Shaping a minibinder for mannitol-specific phosphotransferase enzyme IIA

A protein surface that mixes hydrophobic side chains with acids, histidines and exposed backbone poses a chemical problem: a binder must displace water without leaving polar groups stranded. The target here, the bacterial mannitol-specific phosphotransferase enzyme IIA component, presents such a surface. All structures and binding effects described are predictions, not measurements.

Target sequence: MAILSSETIRLGASAASKQEAIQQAGALLVASGCVAANYVDGMLKREQVISTYLGNGVAIPHGQHENMADVIRTGIAVVQFPAGVEWEPGELAYLVIGIAANADEHVGVLANLAEVIEDEAIVQQLAQTSDPSQILEQLGRAREEEAYDEERHHAGA

Starting binder, 64 residues: SKEEDEFDSIFFKLVRILLRRMKRRLKRVEERKKKNGGDGDEEIEIERFKKLIERYKKILPLQQ

Structure prediction before any mutation:
């Protein structure tokens, strides 16, 4: 099952604050059916506890523990801010990745996220692209988990 | 605490992966600098990696 799709990618966005950016990422999660509307409020509150900024222009806003009931299905949303959004004093986020999750069955997706986030050049490329497939290719490579599921079905045969 | 682990564990798992990868990258750049002499780009890169490592350490609950 795809965690990221073109329906949860928004390019060319702008926001005056991280709160607005979080709301935009949350709105994609709501519109795609990943979360109930109240999850977005949880994302805003979670950000106040400890910043979700991971450096290299990336933030990963997500809900608090109390918001797990608001998660309908696992998914991520990516909002690209080419001009950046100040997430912390002097720190800009260009990719705001909203996460809806209540399971850790997507460990391979975490590795894909780490590969992108750690590579400043990849983030700069994705922050400037006008092609959503580049974001999908870099952040949506959970295809390896689907290949594992196919191997498990063959083992049953 | 199992419920906390599942919700926050995805976030903290990602941060742990990032911390390990950044430590490895820092070590490699520092070794390269020692062998060949550094330049301005390597010093900027080292400073950037050190800042990320400090950020990830502050995010993670203390283990030891």
């Amino acid at each position: 099952m795809a965690i990221l799709s073109s329906e949860t990618i928004r390019l060319g966005a702008s926001a005056a604050s991280k709160q607005e950016a979080i709301q935009q990422a949350g709105a994609l999660l709501v519109a795609s059916g990943c979360v109930a509307a109240n999850y977005v409020d949880g994302m805003l509150k979670r950000e106040q506890v400890i910043s979700t900024y991971l450096g290299n222009g990336v933030a990963i806003p997500h809900g608090q523990h109390e918001n797990m009931a608001d998660v309908i299905r696992t998914g991520i949303a990516v909002v690209q801010f080419p001009a950046g959004v100040e997430w912390e004093p002097g720190e800009l986020a260009y990719l705001v990745i909203g996460i809806a999750a209540n399971a850790d069955e997507h460990v391979g997706v975490l590795a894909n996220l780490a590969e992108v986030i750690e590579d400043e050049a990849i983030v700069q490329q994705l922050a400037q692209t006008s092609d959503p497939s580049q974001i999908l290719e870099q952040l949506g490579r959970a295809r390896e988990e689907e290949a594992y599921d196919e191997e498990r079905h063959h083992a049953g045969a | 605490s199992k419920e906390e682990d599942e919700f926050d564990s995805i976030f903290f798992k990602l941060v742990r992966i990032l911390l390990r990868r950044m430590k490895r990258r820092l070590k490699r750049v520092e070794e390269r600098k020692k062998k060949n002499g550094g330049d301005g780009d390597e010093e900027i890169e080292i400073e950037r990696f050190k800042k990320l490592i400090e950020r990830y350490k502050k995010i993670l609950p203390l283990q030891q």

Each candidate is made from, and compared with, the best design so far, called the parent sequence. Target residues are labeled as such; all others belong to the binder.

The first candidate changes Glu6 to Asn, Phe7 to Thr and Val15 to Tyr. In the first helix, Glu6 has no steady partner and Phe7 rests against target Gln64 and His65; in the second, Val15 grazes target Leu54. The combination is computed to be strongly unfavorable. The binder shifts, Thr7 makes no lasting contact, and Tyr15 takes over from Leu14 against target Leu54, suggesting that the bulky ring disturbs the fit.

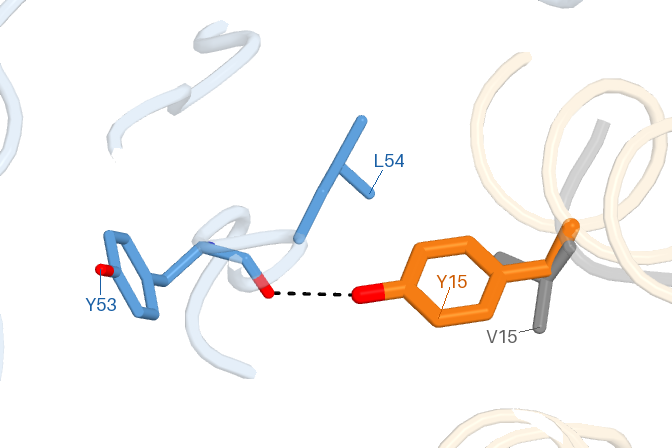
Val15 to Tyr beside target Tyr53 and Leu54, with the old side chain gray, the new one orange and target residues blue. Each close-up shows one of several predicted models, with close polar atoms joined by dashes; the discussion ignores those that don't recur across predictions.

Next come Lys13 to Asp and Arg55 to Ala. Lys13 lies against target Leu110. Arg55, in the third helix, hydrogen-bonds to the backbone of target Tyr53, covers target Tyr53 and Leu54, and pairs with target Glu88. This candidate is computed to be highly unfavorable. Asp13 hydrogen-bonds to target His106 in a shifted pose, but that probably cannot repay the contacts that the short alanine gives up.

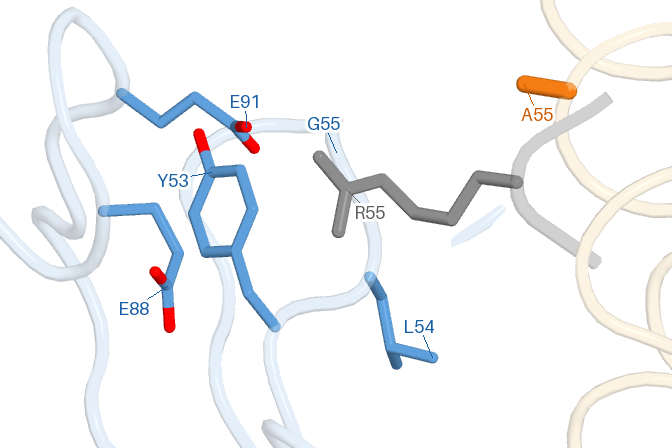
Arg55 to Ala near target Tyr53, Leu54 and Glu88.

The third candidate combines Phe7 to Leu, Leu14 to Lys and Arg21 to Met. Phe7 meets target Gln64 and His65. On the second helix, Leu14 nestles among target Leu54, Leu110, Leu113 and Ala114, while Arg21 forms salt bridges with target Glu115 and Glu118. The computed effect is very unfavorable, with no reliable binding pose. Burying a charge among leucines is a plausible cause.

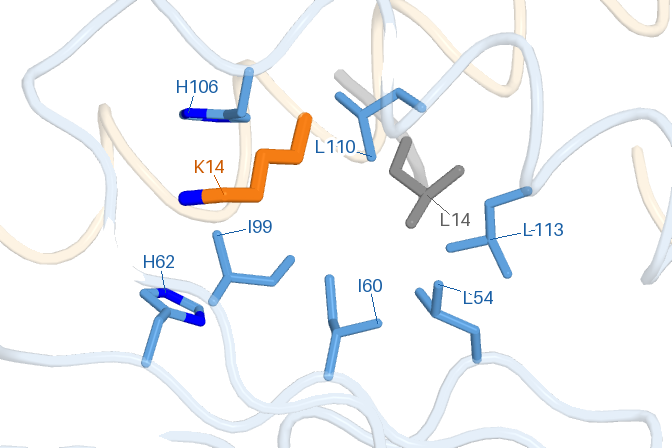
Leu14 to Lys among target Leu54, Leu110 and Leu113.

Another candidate takes Glu4 to Met, Leu14 to Gln and Tyr56 to Ile. Glu4 has no steady contact, Leu14 fills its hydrophobic patch, and Tyr56 both touches target Leu54 and hydrogen-bonds to its backbone. These mutations are computed to be strongly unfavorable, and the binder cannot be placed with confidence. Glutamine may be too polar for the patch, and isoleucine lacks tyrosine's hydroxyl.

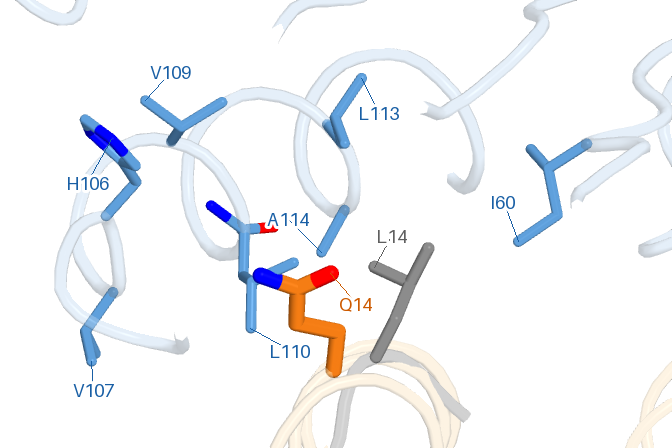
Leu14 to Gln, laid onto the parent's pose, near target Leu110, Leu113 and Ala114.

Phe11 to Asp is paired with Val15 to Ala. From the second helix, Phe11 presses against target Thr52, Leu54, Ile60 and His62, whereas Val15 only brushes target Leu54. The pair is computed to be very unfavorable. No dependable pose emerges, probably because a small, water-loving carboxylate cannot stand in for a broad aromatic ring.

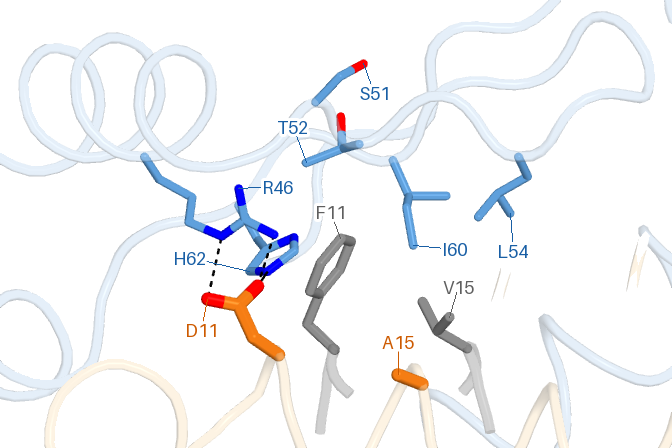
Phe11 to Asp and Val15 to Ala near target Thr52, Leu54, Ile60 and His62.

The sixth candidate changes Glu3 to Phe and Ile17 to Met. Glu3 has no lasting partner, and Ile17, in the second helix, contacts only target Leu110. The result is computed to be favorable, and both mutations enter the parent sequence. Phe3 stays unengaged, but Met17 spans target Leu110, Ala111 and Ala114, and Arg21 settles against target Ala114. Methionine's flexible reach may explain the gain, although neither mutation is tested alone.

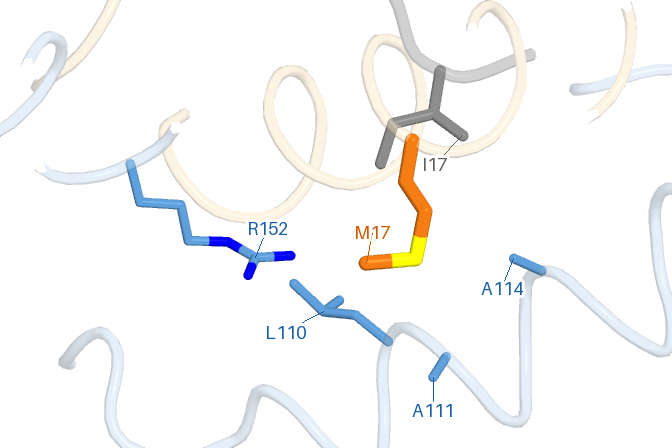
Ile17 to Met beside target Leu110, Ala111 and Ala114.

Glu6 to Trp, Ser9 to Asp and Arg21 to Lys follow. Glu6 skims target His65, Ser9 has no steady partner, and Arg21 rests on target Ala114 while pairing with target Glu118. Together they are computed to be unfavorable. Trp6 and Asp9 make only glancing contacts, and Lys21 switches its salt bridge to target Glu115. The binder shifts and Lys13 loses its pairing with target Asp104, so the cost may be spread across the interface.

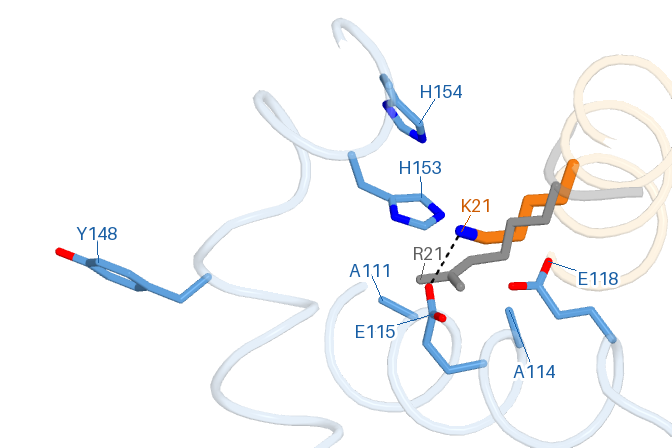
Arg21 to Lys near target Ala114, Glu115 and Glu118.

The eighth candidate carries Asp5 to Gln, Leu18 to Ile and Leu52 to Ile. Asp5 is unengaged, Leu18 on the second helix touches target Leu54, Ala114 and Ile117, and Leu52 on the third covers target Gly55. The set is computed to be highly unfavorable. Both Ile18 and Leu14 lose target Leu54, Ile52 leaves target Gly55, and Arg55 drops its backbone hydrogen bond. Isoleucine branches closer to the main chain than leucine, which may spoil the fit.

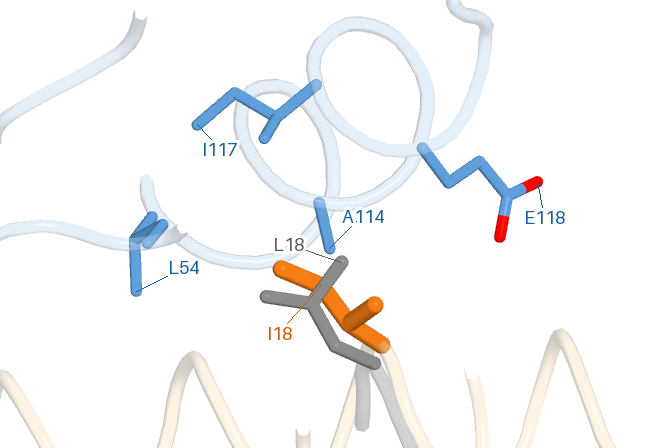
Leu18 to Ile beside target Leu54, Ala114 and Ile117.

Ser9 to Lys and Leu14 to Lys alter one residue without a steady contact and one surrounded by target leucines. The computed outcome is strongly unfavorable, with no trustworthy pose. Every polar replacement of Leu14 has now accompanied a large predicted loss, pointing to the cost of stripping water from a polar group there.

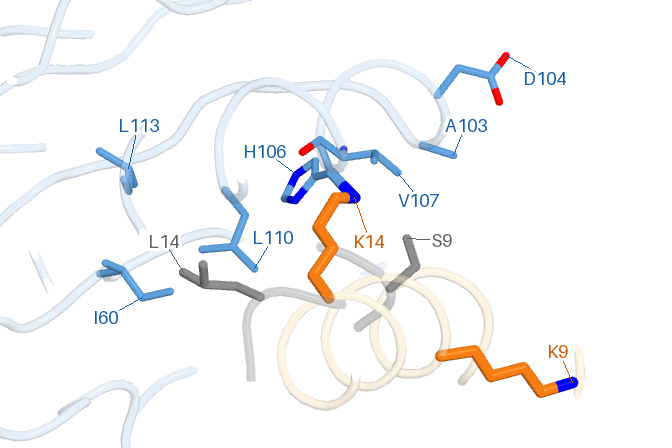
Leu14 to Lys and Ser9 to Lys near target Asp104, Leu110 and Leu113.

The tenth candidate introduces Arg21 to His, Leu52 to Tyr and Arg55 to Phe. The arginines pair with target Glu118 and Glu88, respectively, and Leu52 lies on target Gly55. It is computed to be unfavorable. His21 hydrogen-bonds to target Glu118 and Tyr52 to target Glu120, while Phe55 covers target Leu54 and Gly55. These neutral contacts seem not to make up for the lost salt bridges.

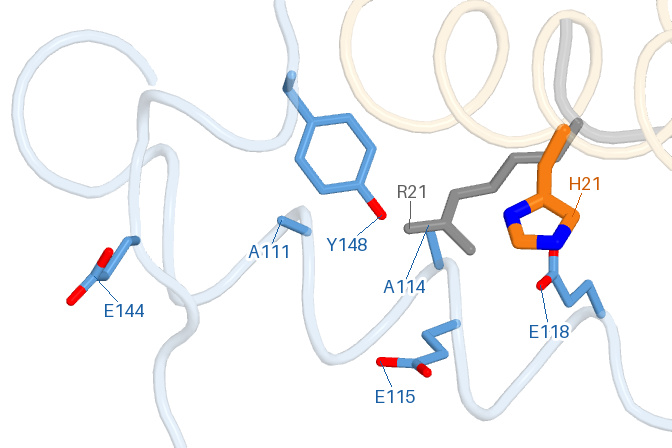
Arg21 to His near target Glu115 and Glu118.

Now consider Phe7 to Leu, Ile10 to Leu and Tyr56 to Phe. Phe7 leans on target His65, Ile10 grazes target Ile99, Ala101, Ala103 and Leu110, and Tyr56 bonds to the backbone of target Leu54. The effect is computed to be roughly neutral. Leu7 moves to target Gly63 and Met68, and Leu10 fits more snugly, perhaps offsetting the hydrogen bond that Phe56 cannot make. The parent sequence is retained.

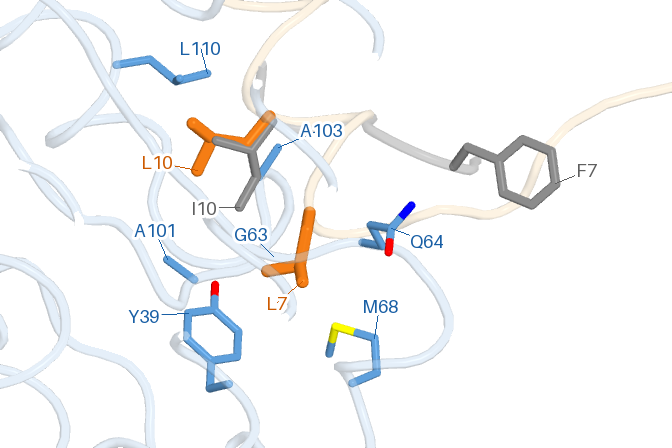
Phe7 to Leu and Ile10 to Leu near target Gly63, Met68 and Ala101, with the old binder laid onto the new pose.

The twelfth candidate changes Phe7 to Glu, Ile10 to Met and Asp39 to Asn. Phe7 touches target His65, Ile10 sits loosely near target Ile99 and Leu110, and Asp39 occupies a loop with no steady target contact. This combination is computed to be favorable and becomes the parent sequence. Met10 settles against target His62, Ile99 and Leu110, Glu7 forms a backbone-to-backbone hydrogen bond with target His65, and Asn39 remains free. Either the fuller packing or the new bond could contribute.

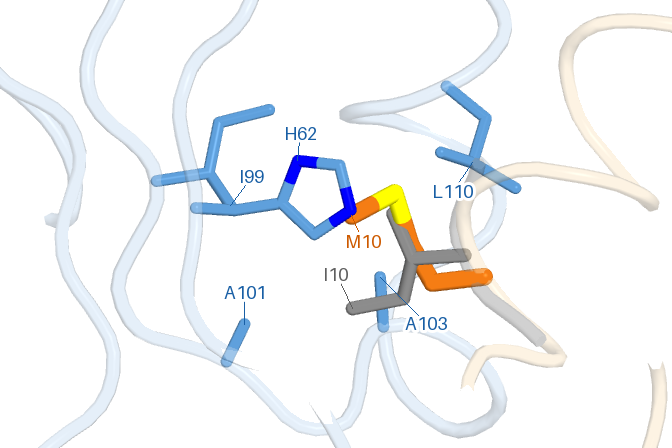
Ile10 to Met among target His62, Ile99 and Leu110.

Leu18 to Gln, Arg21 to Ser and Arg55 to Met come next. Leu18 contacts target Leu54, Ala114 and Ile117, Arg21 pairs with target Glu118, and Arg55 now bridges target Glu88 and Glu91. The trio is computed to be very unfavorable, leaving no convincing pose. Removing hydrophobic packing and charge pairing together probably takes away too much.

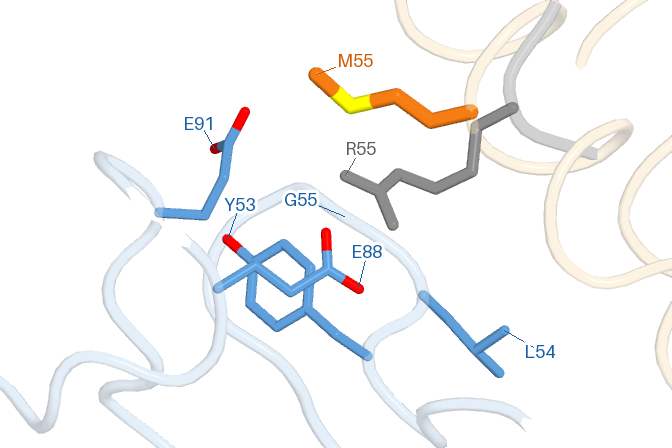
Arg55 to Met, laid onto the parent's pose, near target Tyr53, Glu88 and Glu91.

The fourteenth candidate has Arg25 to His, Tyr56 to Ile and Ile59 to Met. Arg25, on the second helix, holds both the backbone and carboxylate of target Glu118. Tyr56 bonds to target Leu54, which Ile59 lightly touches. The mutations are computed to be strongly unfavorable, and the binder's placement is uncertain. The shorter side chains at positions 25 and 56 may forfeit both bonds to the target backbone.

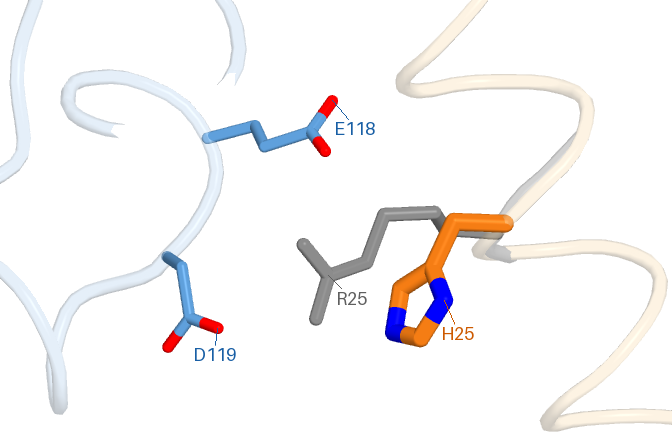
Arg25 to His, laid onto the parent's pose, beside target Glu118 and Asp119.

Met10 to Ile is then joined by Phe12 to Val and Arg21 to Lys. Met10 spans target His62, Ile99 and Leu110, Phe12 brushes target Ile50, and Arg21 pairs with target Glu118. The computed effect is unfavorable. Lys21 preserves that salt bridge, but Arg25 loses its own, Ile10 keeps only target Leu110, and Glu7 loses its backbone bond. This is consistent with a benefit from Met10, without isolating it.

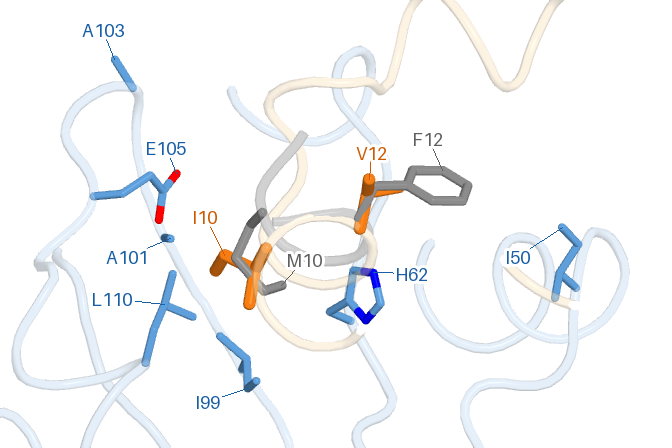
Met10 to Ile and Phe12 to Val near target Ile50, His62, Ile99 and Leu110.

Lys2 to Pro and Asp5 to Ser alter first-helix residues that have no steady target contact. The pair is computed to be about neutral, and the parent sequence stands. Neither new residue engages the target, which likely explains the outcome. Arg25 loses its salt bridge, for no reason evident from the contacts.

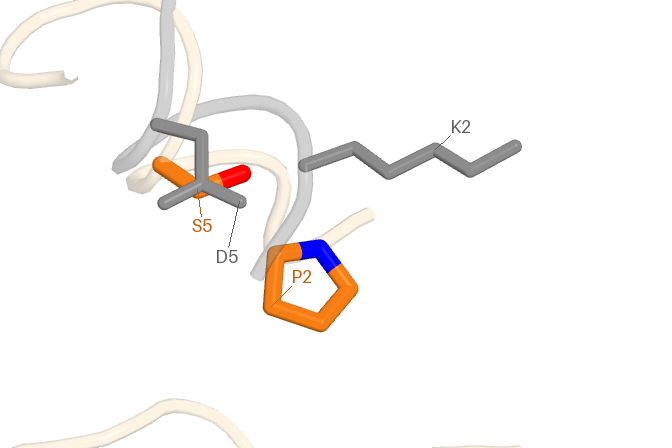
Lys2 to Pro and Asp5 to Ser, with the old binder laid onto the new pose and no target residue close enough to draw.

The best design overall is the twelfth candidate, carrying Glu3 to Phe, Phe7 to Glu, Ile10 to Met, Ile17 to Met and Asp39 to Asn. It is predicted to bind better than the start, through a confidently modelled interface.

Final sequence: SKFEDEEDSMFFKLVRMLLRRMKRRLKRVEERKKKNGGNGDEEIEIERFKKLIERYKKILPLQQ

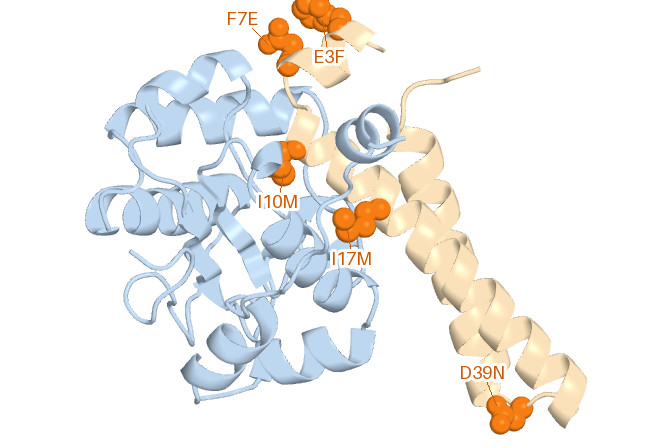
The whole final complex, with the target pale blue, the binder pale orange and side chains that differ from the start as orange spheres.

For this target, the predictions favor a hydrophobic stripe on the binder's second helix: aromatic Phe11 with Leu14 and Leu18 around target Leu54, flanked by flexible Met10 and Met17 on target Leu110. Around it, they favor long positive side chains, with Arg21 and Arg25 facing target Glu118 and Arg55 facing target Glu88 and Glu91, plus an aromatic ring at position 56. Position 7 accepts varied chemistry. Because the mutations come in groups, these preferences are inferences, but they argue against polar residues in the stripe, isoleucine in place of interface leucines, and shortening or neutralizing the arginines at the rim.